# Substitutions in a minibinder against a Frankiaceae S-adenosyl methyltransferase

Target, an S-adenosyl methyltransferase from Frankiaceae: MPSVDPDDRLPWQASEFMFGLGGLDVGRAQSARIFNYLLGGKDNFPVDREVGDSALSVFPSLGVLAWESQAFMRRAVAYLARAGFRQFLEIGVGLPVRRNLHDVAQRINPAATVVYVDHDPMVVLHARALLTCRPPGWTGVAQGDLRDPSGILAQPALACFAPDEPVVLSLIGVLPFLADAHDPYGVVATLLAGLPAGSAVMLTHLTGDQAPEPVGQLVGVYEAAGIPVQARSRAEVAGFLGGLELLGPGLVSCQRWHPAPADLAELTDLVASPTDGEVSCYGVVARA

Starting 85-residue minibinder: GKEEIIKEIEEAFEILMKKYSSLAEDVKEEIEIRFNRMVSAYRSGNLTPEETLQFLYIVASHEPESREFWLDLFEAAYEIFEKHA

Here is the predicted structure of the unmutated complex.
């Protein structure tokens, strides 16, 4: 960042304030910043936009995937909040949007507690600045790496959770960035084992099942940018959920995941739903 | 105190919004939303003075259309925090 514009007006003392943003690299694209660009946001750098444009050239409906994954998150949160869940842990939150997880949860349960975790220091800083809420609701933000689930579970921000109440683990579009070599099944199992009895998981996951060639090319664009990503089949995604009870319509393309019948009237307003291939993203909610 | 710091930062914000009144309306709306959320976060203790300055700096670095606005606000906030340190 400081070396990007030598004519920058930034005060020479400002560089000391950037020391707390260890790991920020504006010269390399990052998944959260690319996703921000795809959703029409401005919290991204030229390198992120170049990768996003390349990704769109090979998978033109990638913006639909991004929006439908977010729409799934909102529906799943509402369903679980109505079912009485009041504590949510979102890992891989990405850069803030207009309606975030806590906005949905706290509309239903005003005292709901949400902890956001992300490894990207830019995401963490933006979350601390922008993801505030009004009492009795509560939000917390921590920097953590999904590859270190025990480290996430040990974060001080999680102390806001009542220890005997279930937690919803939210993994929206983050597991594809955790390749099999990093044992993503073990990561999810560790996270769930560290949460109270009756806890739930909700997730979305990139898949090549319906559009294998465009998704394969998308993966190639990300890999060429230095961002390993792994699409997974329905069976592979189901592997994250072993021993859990699938809720709602189960494991489906995320645009087709709709909660209990009480919400069906809202579904009739979604006349022009995208195809499974355009979305290429599974969604699922499950509980222990 | 914290409320005096906030008042001074808000006064600086109003001056800068006038200085940069020629920015596109959607850019000015986004500035206002982000500023108001940032101030709320500082008031509630979610941001320290250092984190507030870091947020202003990083936003300036990735928003070319409003870069000069955010840099001016960063400089003003830096001086205000230093004055009250």
């Amino acid at each position: 960042m400081p070396s990007v514009d030598p004519d920058d007006r930034l005060p020479w003392q400002a560089s000391e304030f950037m020391f707390g943003l260890g790991g920020l690299d504006v010269g390399r694209a990052q998944s959260a910043r690319i996703f921000n660009y795809l959703l029409g946001g401005k919290d991204n750098f030229p390198v992120d936009r170049e990768v996003g444009d390349s990704a769109l050239s090979v998978f033109p409906s990638l913006g639909v995937l991004a929006w439908e994954s977010q729409a799934f998150m909102r529906r799943a949160v509402a369903y679980l909040a109505r079912a009485g869940f009041r504590q949510f842990l979102e890992i891989g939150v990405g850069l803030p949007v207009r309606r975030n997880l806590h906005d949905v949860a706290q509309r239903i349960n005003p005292a709901a507690t949400v902890v956001y975790v992300d490894h990207d220091p830019m995401v963490v800083l933006h979350a601390r600045a922008l993801l505030t809420c009004r009492p009795p609701g509560w939000t917390g933000v921590a920097q953590g790496d999904l590859r270190d689930p025990s480290g996430i579970l040990a974060q001080p921000a999680l102390a806001c959770f009542a220890p005997d109440e279930p937690v919803v683990l939210s993994l929206i579009g983050v597991l594809p960035f955790l390749a099999d070599a990093h044992d993503p099944y073990g990561v999810v199992a560790t996270l769930l084992a560290g949460l109270p009895a009756g806890s739930a998981v909700m997730l979305t996951h990139l898949t090549g099942d319906q559009a294998p060639e465009p998704v394969g090319q998308l993966v190639g664009v990300y890999e060429a940018a230095g961002i390993p990503v792994q699409a997974r089949s329905r069976a592979e995604v189901a592997g994250f959920l072993g021993g859990l009870e699938l809720l709602g319509p189960g494991l489906v393309s995320c645009q087709r995941w709709h909660p209990a019948p009480a919400d069906l009237a809202e579904l009739t307003d979604l006349v022009a739903s995208p195809t499974d291939g355009e979305v290429s993203c599974y969604g699922v909610v499950a509980r222990a | 105190g914290k409320e005096e710091i906030i008042k001074e930062i808000e006064e600086a914000f109003e001056i800068l919004m006038k200085k940069y009144s020629s920015l596109a309306e959607d850019v000015k709306e986004e500035i206002e939303i982000r500023f108001n959320r940032m101030v709320s976060a500082y008031r509630s203790g979610n941001l320290t003075p250092e984190e507030t300055l870091q947020f202003l700096y990083i936003v300036a670095s990735h928003e070319p259309e409003s870069r000069e606005f955010w840099l001016d606000l960063f400089e003003a906030a830096y001086e205000i925090f230093e004055k009250h340190a």

The site centered on the target helix carrying Leu125, His126, Ala129 and Leu130. Around it lay a hydrophobic patch at target Phe17 and Met18, and the charged target residues Arg9, Lys42 and Asp43. All structures and binding effects here were computed, not measured. Substitutions always refer to the binder, and each mutant was compared with the working design, the best one up to that point.

## p.Arg37Thr/p.Glu65Asn

Arg37, in binder helix 2, rested against target Leu130, while the loop residue Glu65 formed a salt bridge with target Lys42. This pair was predicted to hurt binding badly and was dropped. Thr37 still reached Leu130, but Asn65 had no stable partner. The lost charge pair was a plausible cause, though the shorter side chain at 37 may also have mattered.

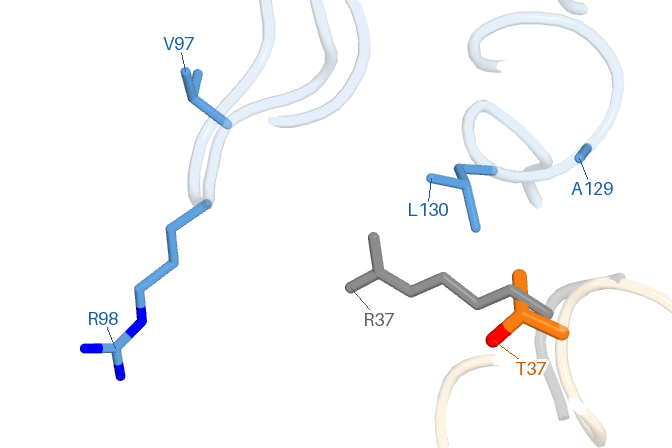
p.Arg37Thr near target Arg98, Ala129 and Leu130, with the old side chain gray, the new one orange and target residues blue. These views use one predicted model apiece and draw its polar contacts as dashes; the text counts only contacts that most of the models share.

## p.Tyr57Leu

Tyr57, in helix 3, lay against target Leu10, Ala14 and Met18. The substitution was expected to weaken binding, so tyrosine stayed. Leu57 touched Ala14 and Phe17 but missed Leu10 and Met18. The patch probably suited a broad ring better than a compact, branched side chain.

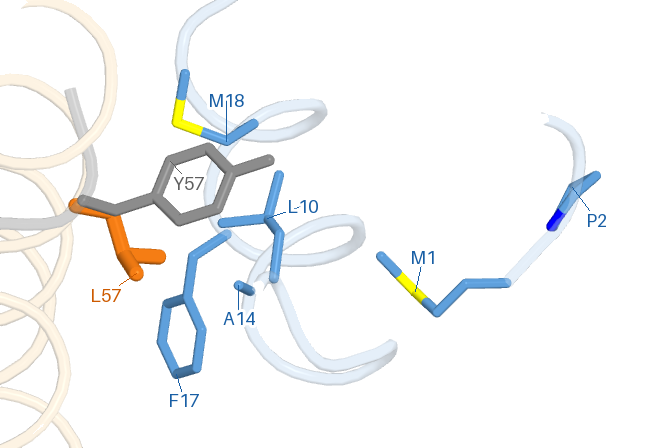
p.Tyr57Leu among target Leu10, Ala14, Phe17 and Met18.

## p.Ile33Tyr

Ile33, in helix 2, had no lasting contact with the target. The way I saw it, tyrosine was a predicted gain for binding, and this mutant became the working design. Tyr33 lay against target Arg98, which also formed a salt bridge with binder Glu30. Binder Arg37 gained hydrogen bonds to the backbone of target Leu130 and Thr132. Aromatic rings pair well with arginine, so Tyr33 may have steadied this whole edge.

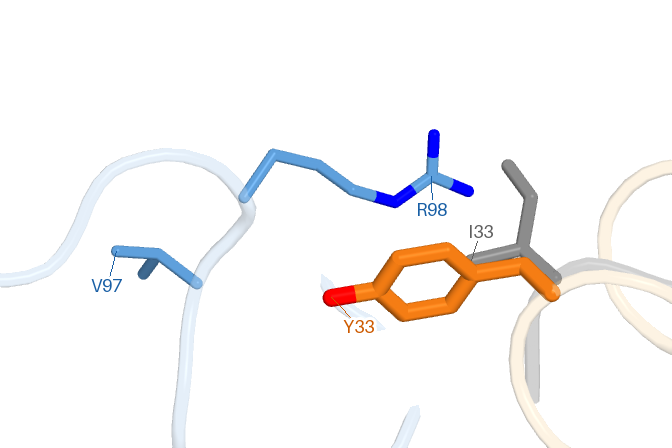
p.Ile33Tyr beside target Val97 and Arg98.

## p.Glu51Asn

Glu51, in helix 3, touched target Leu125 and formed a salt bridge with target Arg128. Asparagine seemed to leave predicted affinity intact and was not adopted. Asn51 only grazed those residues, while binder Gln54, Phe74 and Tyr78 gained contacts with target Phe17 and binder Tyr57 lost target Phe19. Either the salt bridge contributed little or these shifts made up for it.

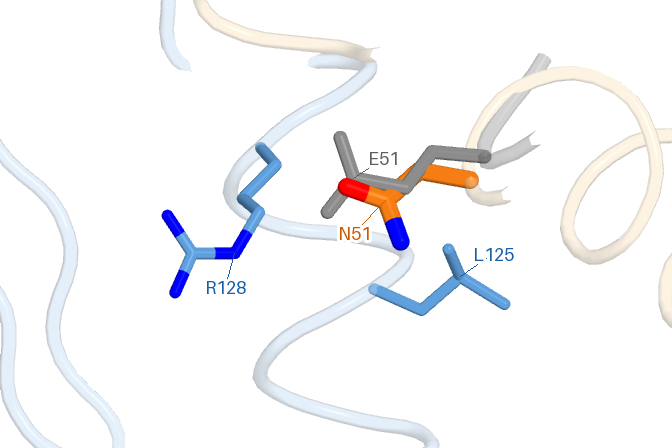
p.Glu51Asn next to target Leu125 and Arg128.

## p.Arg37Glu/p.Phe55Leu/p.Leu71Phe

Arg37 was bonded to the backbone of target Leu130 and Thr132. Phe55, in helix 3, sat on target Leu125, His126, Ala129 and Leu130, and Leu71, in helix 4, touched target Arg9. Modelled binding worsened sharply with this trio, which was discarded. No reliable pose emerged, so there were no new contacts to interpret. Glutamate cannot donate arginine's hydrogen bonds and leucine covers less surface than phenylalanine, but the blame could not be apportioned.

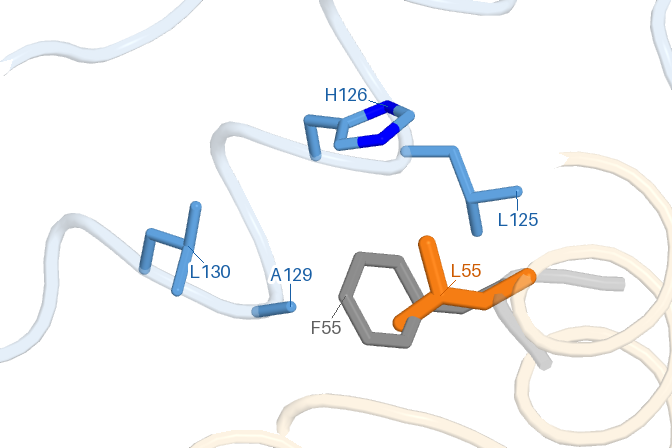
p.Phe55Leu with target Leu125, His126, Ala129 and Leu130.

## p.Glu30Met

Glu30, in helix 2, was paired with target Arg98. The computed effect of methionine on binding was strongly detrimental, so glutamate stayed. Met30 merely brushed target Lys42. Binder Tyr33 also came off Arg98, and binder His62 lost its hydrogen bond to target Asp43. I inferred that the negative charge helped hold Arg98 against the tyrosine ring.

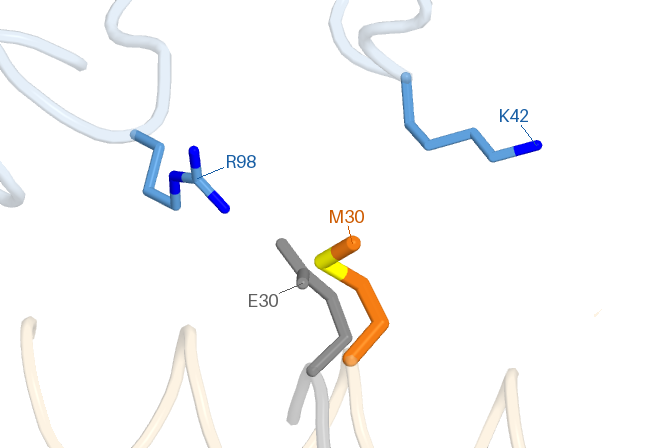
p.Glu30Met with target Lys42 and Arg98.

## p.Arg37Tyr/p.Phe55Leu

Arg37 again started with its backbone bonds to target Leu130 and Thr132, and Phe55 covered the central target helix. This pair was predicted to hurt binding and was set aside. Tyr37 touched Ala129 and Leu130 without those bonds, and Leu55 kept only His126. Binder Ile58 picked up target Leu21, but binder Glu30 and Tyr33 lost target Arg98, and binder Gln54 lost target Leu125. Both the missing bonds and the thinner packing could have contributed.

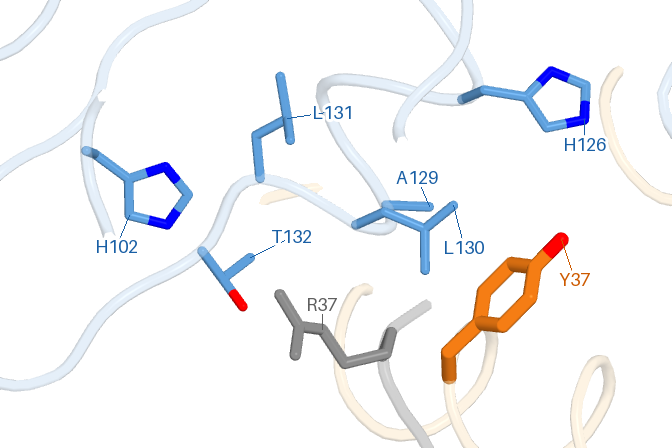
p.Arg37Tyr near target His126, Ala129, Leu130 and Thr132.

## p.Phe55Val/p.Ile58Met/p.Leu71Met

Alongside Phe55 on the central target helix, Ile58 touched target Met122 and Leu71 touched target Arg9. The combination was expected to weaken binding greatly and was not kept. The complex could not be modelled with confidence. Valine's small size was one suspect, consistent with the other Phe55 mutants, but neither methionine could be cleared.

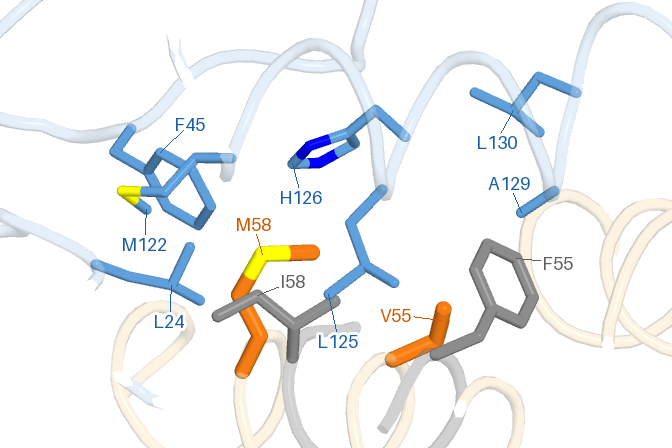
p.Ile58Met and p.Phe55Val near target Phe45, Met122, Leu125, His126 and Leu130.

## p.Arg34Gln

Arg34, in helix 2, formed a salt bridge with target Asp43. As I read it, glutamine was a large predicted loss for binding, and arginine was retained. This substitution alone left the binder without a dependable pose. Glutamine is shorter and neutral, which suggested that the charge pair with Asp43 anchored the interface.

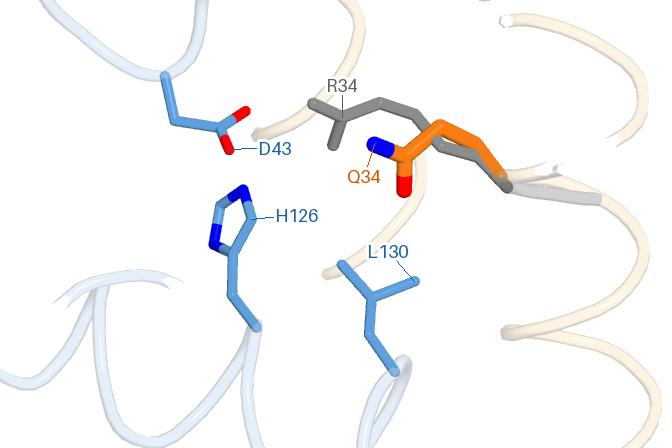
p.Arg34Gln, laid onto the earlier design's pose, with target Asp43, His126 and Leu130.

## p.Arg67Gln/p.Tyr78Phe

In helix 4, Arg67 touched target Pro6, while Tyr78 had no consistent partner in the working design. The pair seemed to leave computed affinity about where it was, so it was not carried forward. Gln67 lost touch with the target, and Phe78 settled against target Gln13 and Phe17. These contacts may have been minor or may have offset each other.

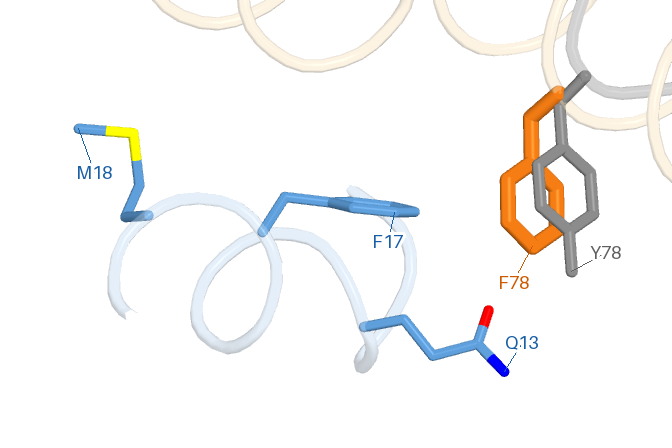
p.Tyr78Phe beside target Gln13, Phe17 and Met18.

## p.Ser40Glu/p.Ala41Ser/p.Asn46Gln

In helix 2, Ser40 skimmed target Thr132 and Ala41 rested on target Ala129. Asn46, in the following loop, lightly touched target Arg128 and Thr132. Predicted binding improved with these substitutions, and all three entered the working design.

Glu40 still only skimmed Thr132. Ser41 kept its packing and added hydrogen bonds to the backbone of Arg128 and Ala129, while Gln46 bonded to the backbone of target Arg128 and Leu131. Carbonyls at the end of a helix often lack partners, so supplying donors may have helped. The shifts around target Phe17 seen with p.Glu51Asn also recurred, and no single substitution could be credited.

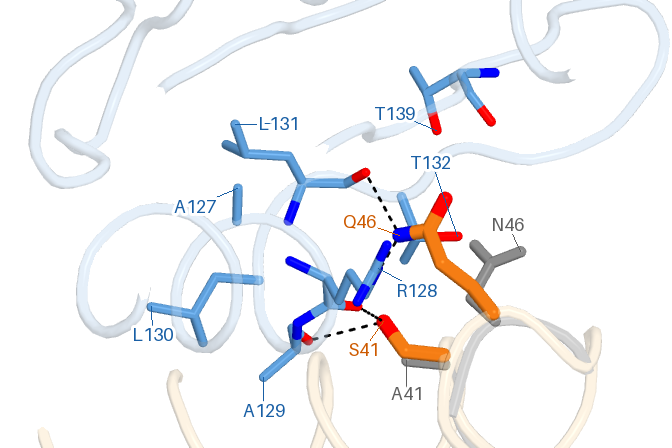
p.Asn46Gln and p.Ala41Ser with target Arg128, Ala129, Leu131 and Thr132.

## p.Arg67Asn

Arg67 now made a hydrogen bond to the backbone of target Pro6. The modelled effect of asparagine on binding was neutral, and the working design was unchanged. Asn67 found no regular partner, and binder Glu68 lost its salt bridge with target Arg9. Together with the Gln67 mutant, this suggested that position 67 carried little weight.

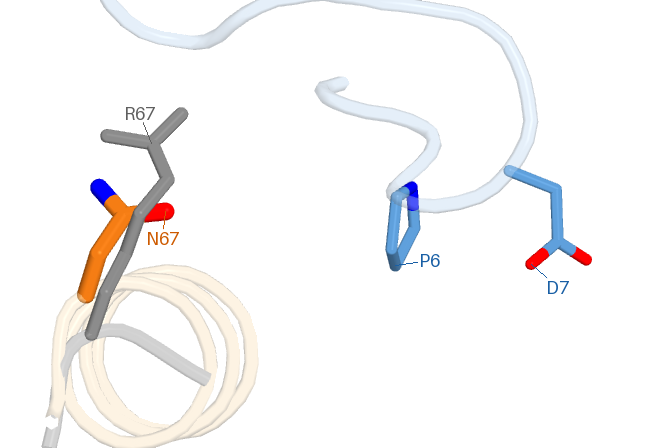
p.Arg67Asn near target Pro6 and Asp7.

## p.Ser44Lys/p.His62Thr

Ser44, in helix 2, just reached target Thr132. His62, in helix 3, hydrogen-bonded to target Asp43, His126 and the Lys42 backbone, and lay against target Phe45 and Met122. This pair was predicted to help binding and became the working design.

Lys44 bonded to Thr132 and the backbone of target Cys133, whereas Thr62 kept only Phe45. Lysine's reach may have secured that loop, or histidine may have been a less comfortable fit than it looked. The contacts alone did not explain the net gain.

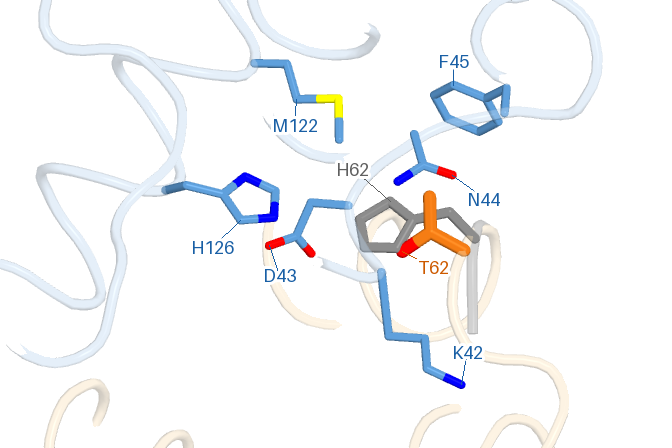
p.His62Thr among target Lys42, Asp43, Phe45, Met122 and His126.

## p.Gln46Asn

Gln46 lay against target Arg128 and bonded to the backbone of Arg128 and Leu131. Reverting it was expected to leave binding essentially as it was, so glutamine stayed. The shorter Asn46 made only glancing contact with Arg128 and target Thr132, and binder Gln54 lost its bond to the target Phe17 backbone. Gln46's bonds were apparently dispensable, at least with Ser41 and Lys44 present.

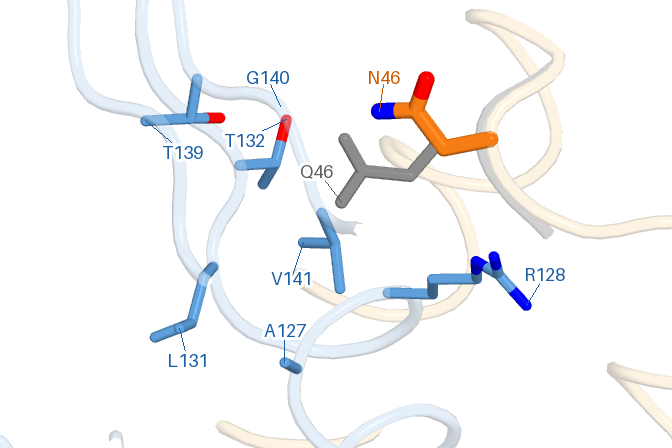
p.Gln46Asn near target Arg128, Leu131 and Thr132.

## The final design and what the predictions favored

The best design carried p.Ile33Tyr/p.Ser40Glu/p.Ala41Ser/p.Ser44Lys/p.Asn46Gln/p.His62Thr. Its interface was modelled confidently, and it was predicted to bind far better than the start.

Final sequence: GKEEIIKEIEEAFEILMKKYSSLAEDVKEEIEYRFNRMVESYRKGQLTPEETLQFLYIVASTEPESREFWLDLFEAAYEIFEKHA

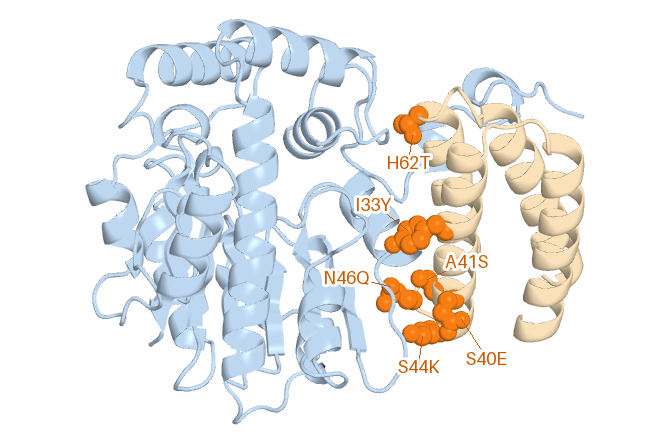
The final complex, with the target pale blue, the binder pale orange and side chains that differ from the start as orange spheres.

The clearest predicted preferences were binder Arg34 opposite target Asp43, acidic Glu30 and aromatic Tyr33 at target Arg98, and a broad ring at binder 57 over target Leu10 and Met18. The predictions also favored keeping binder Phe55 on the central helix, Arg37 near target Leu130 and Glu65 opposite target Lys42, although these were only changed in combination.

Hydrogen-bond donors at binder 41 and 44, facing the target backbone from Arg128 to Cys133, were part of favored combinations. Binder positions 46, 51 and 67 tolerated asparagine, and 62 did not need histidine in the presence of Lys44. Overall, the predictions argued against neutralizing binder 30 or 34, shrinking the rings at 55 or 57, or giving up arginine at 37.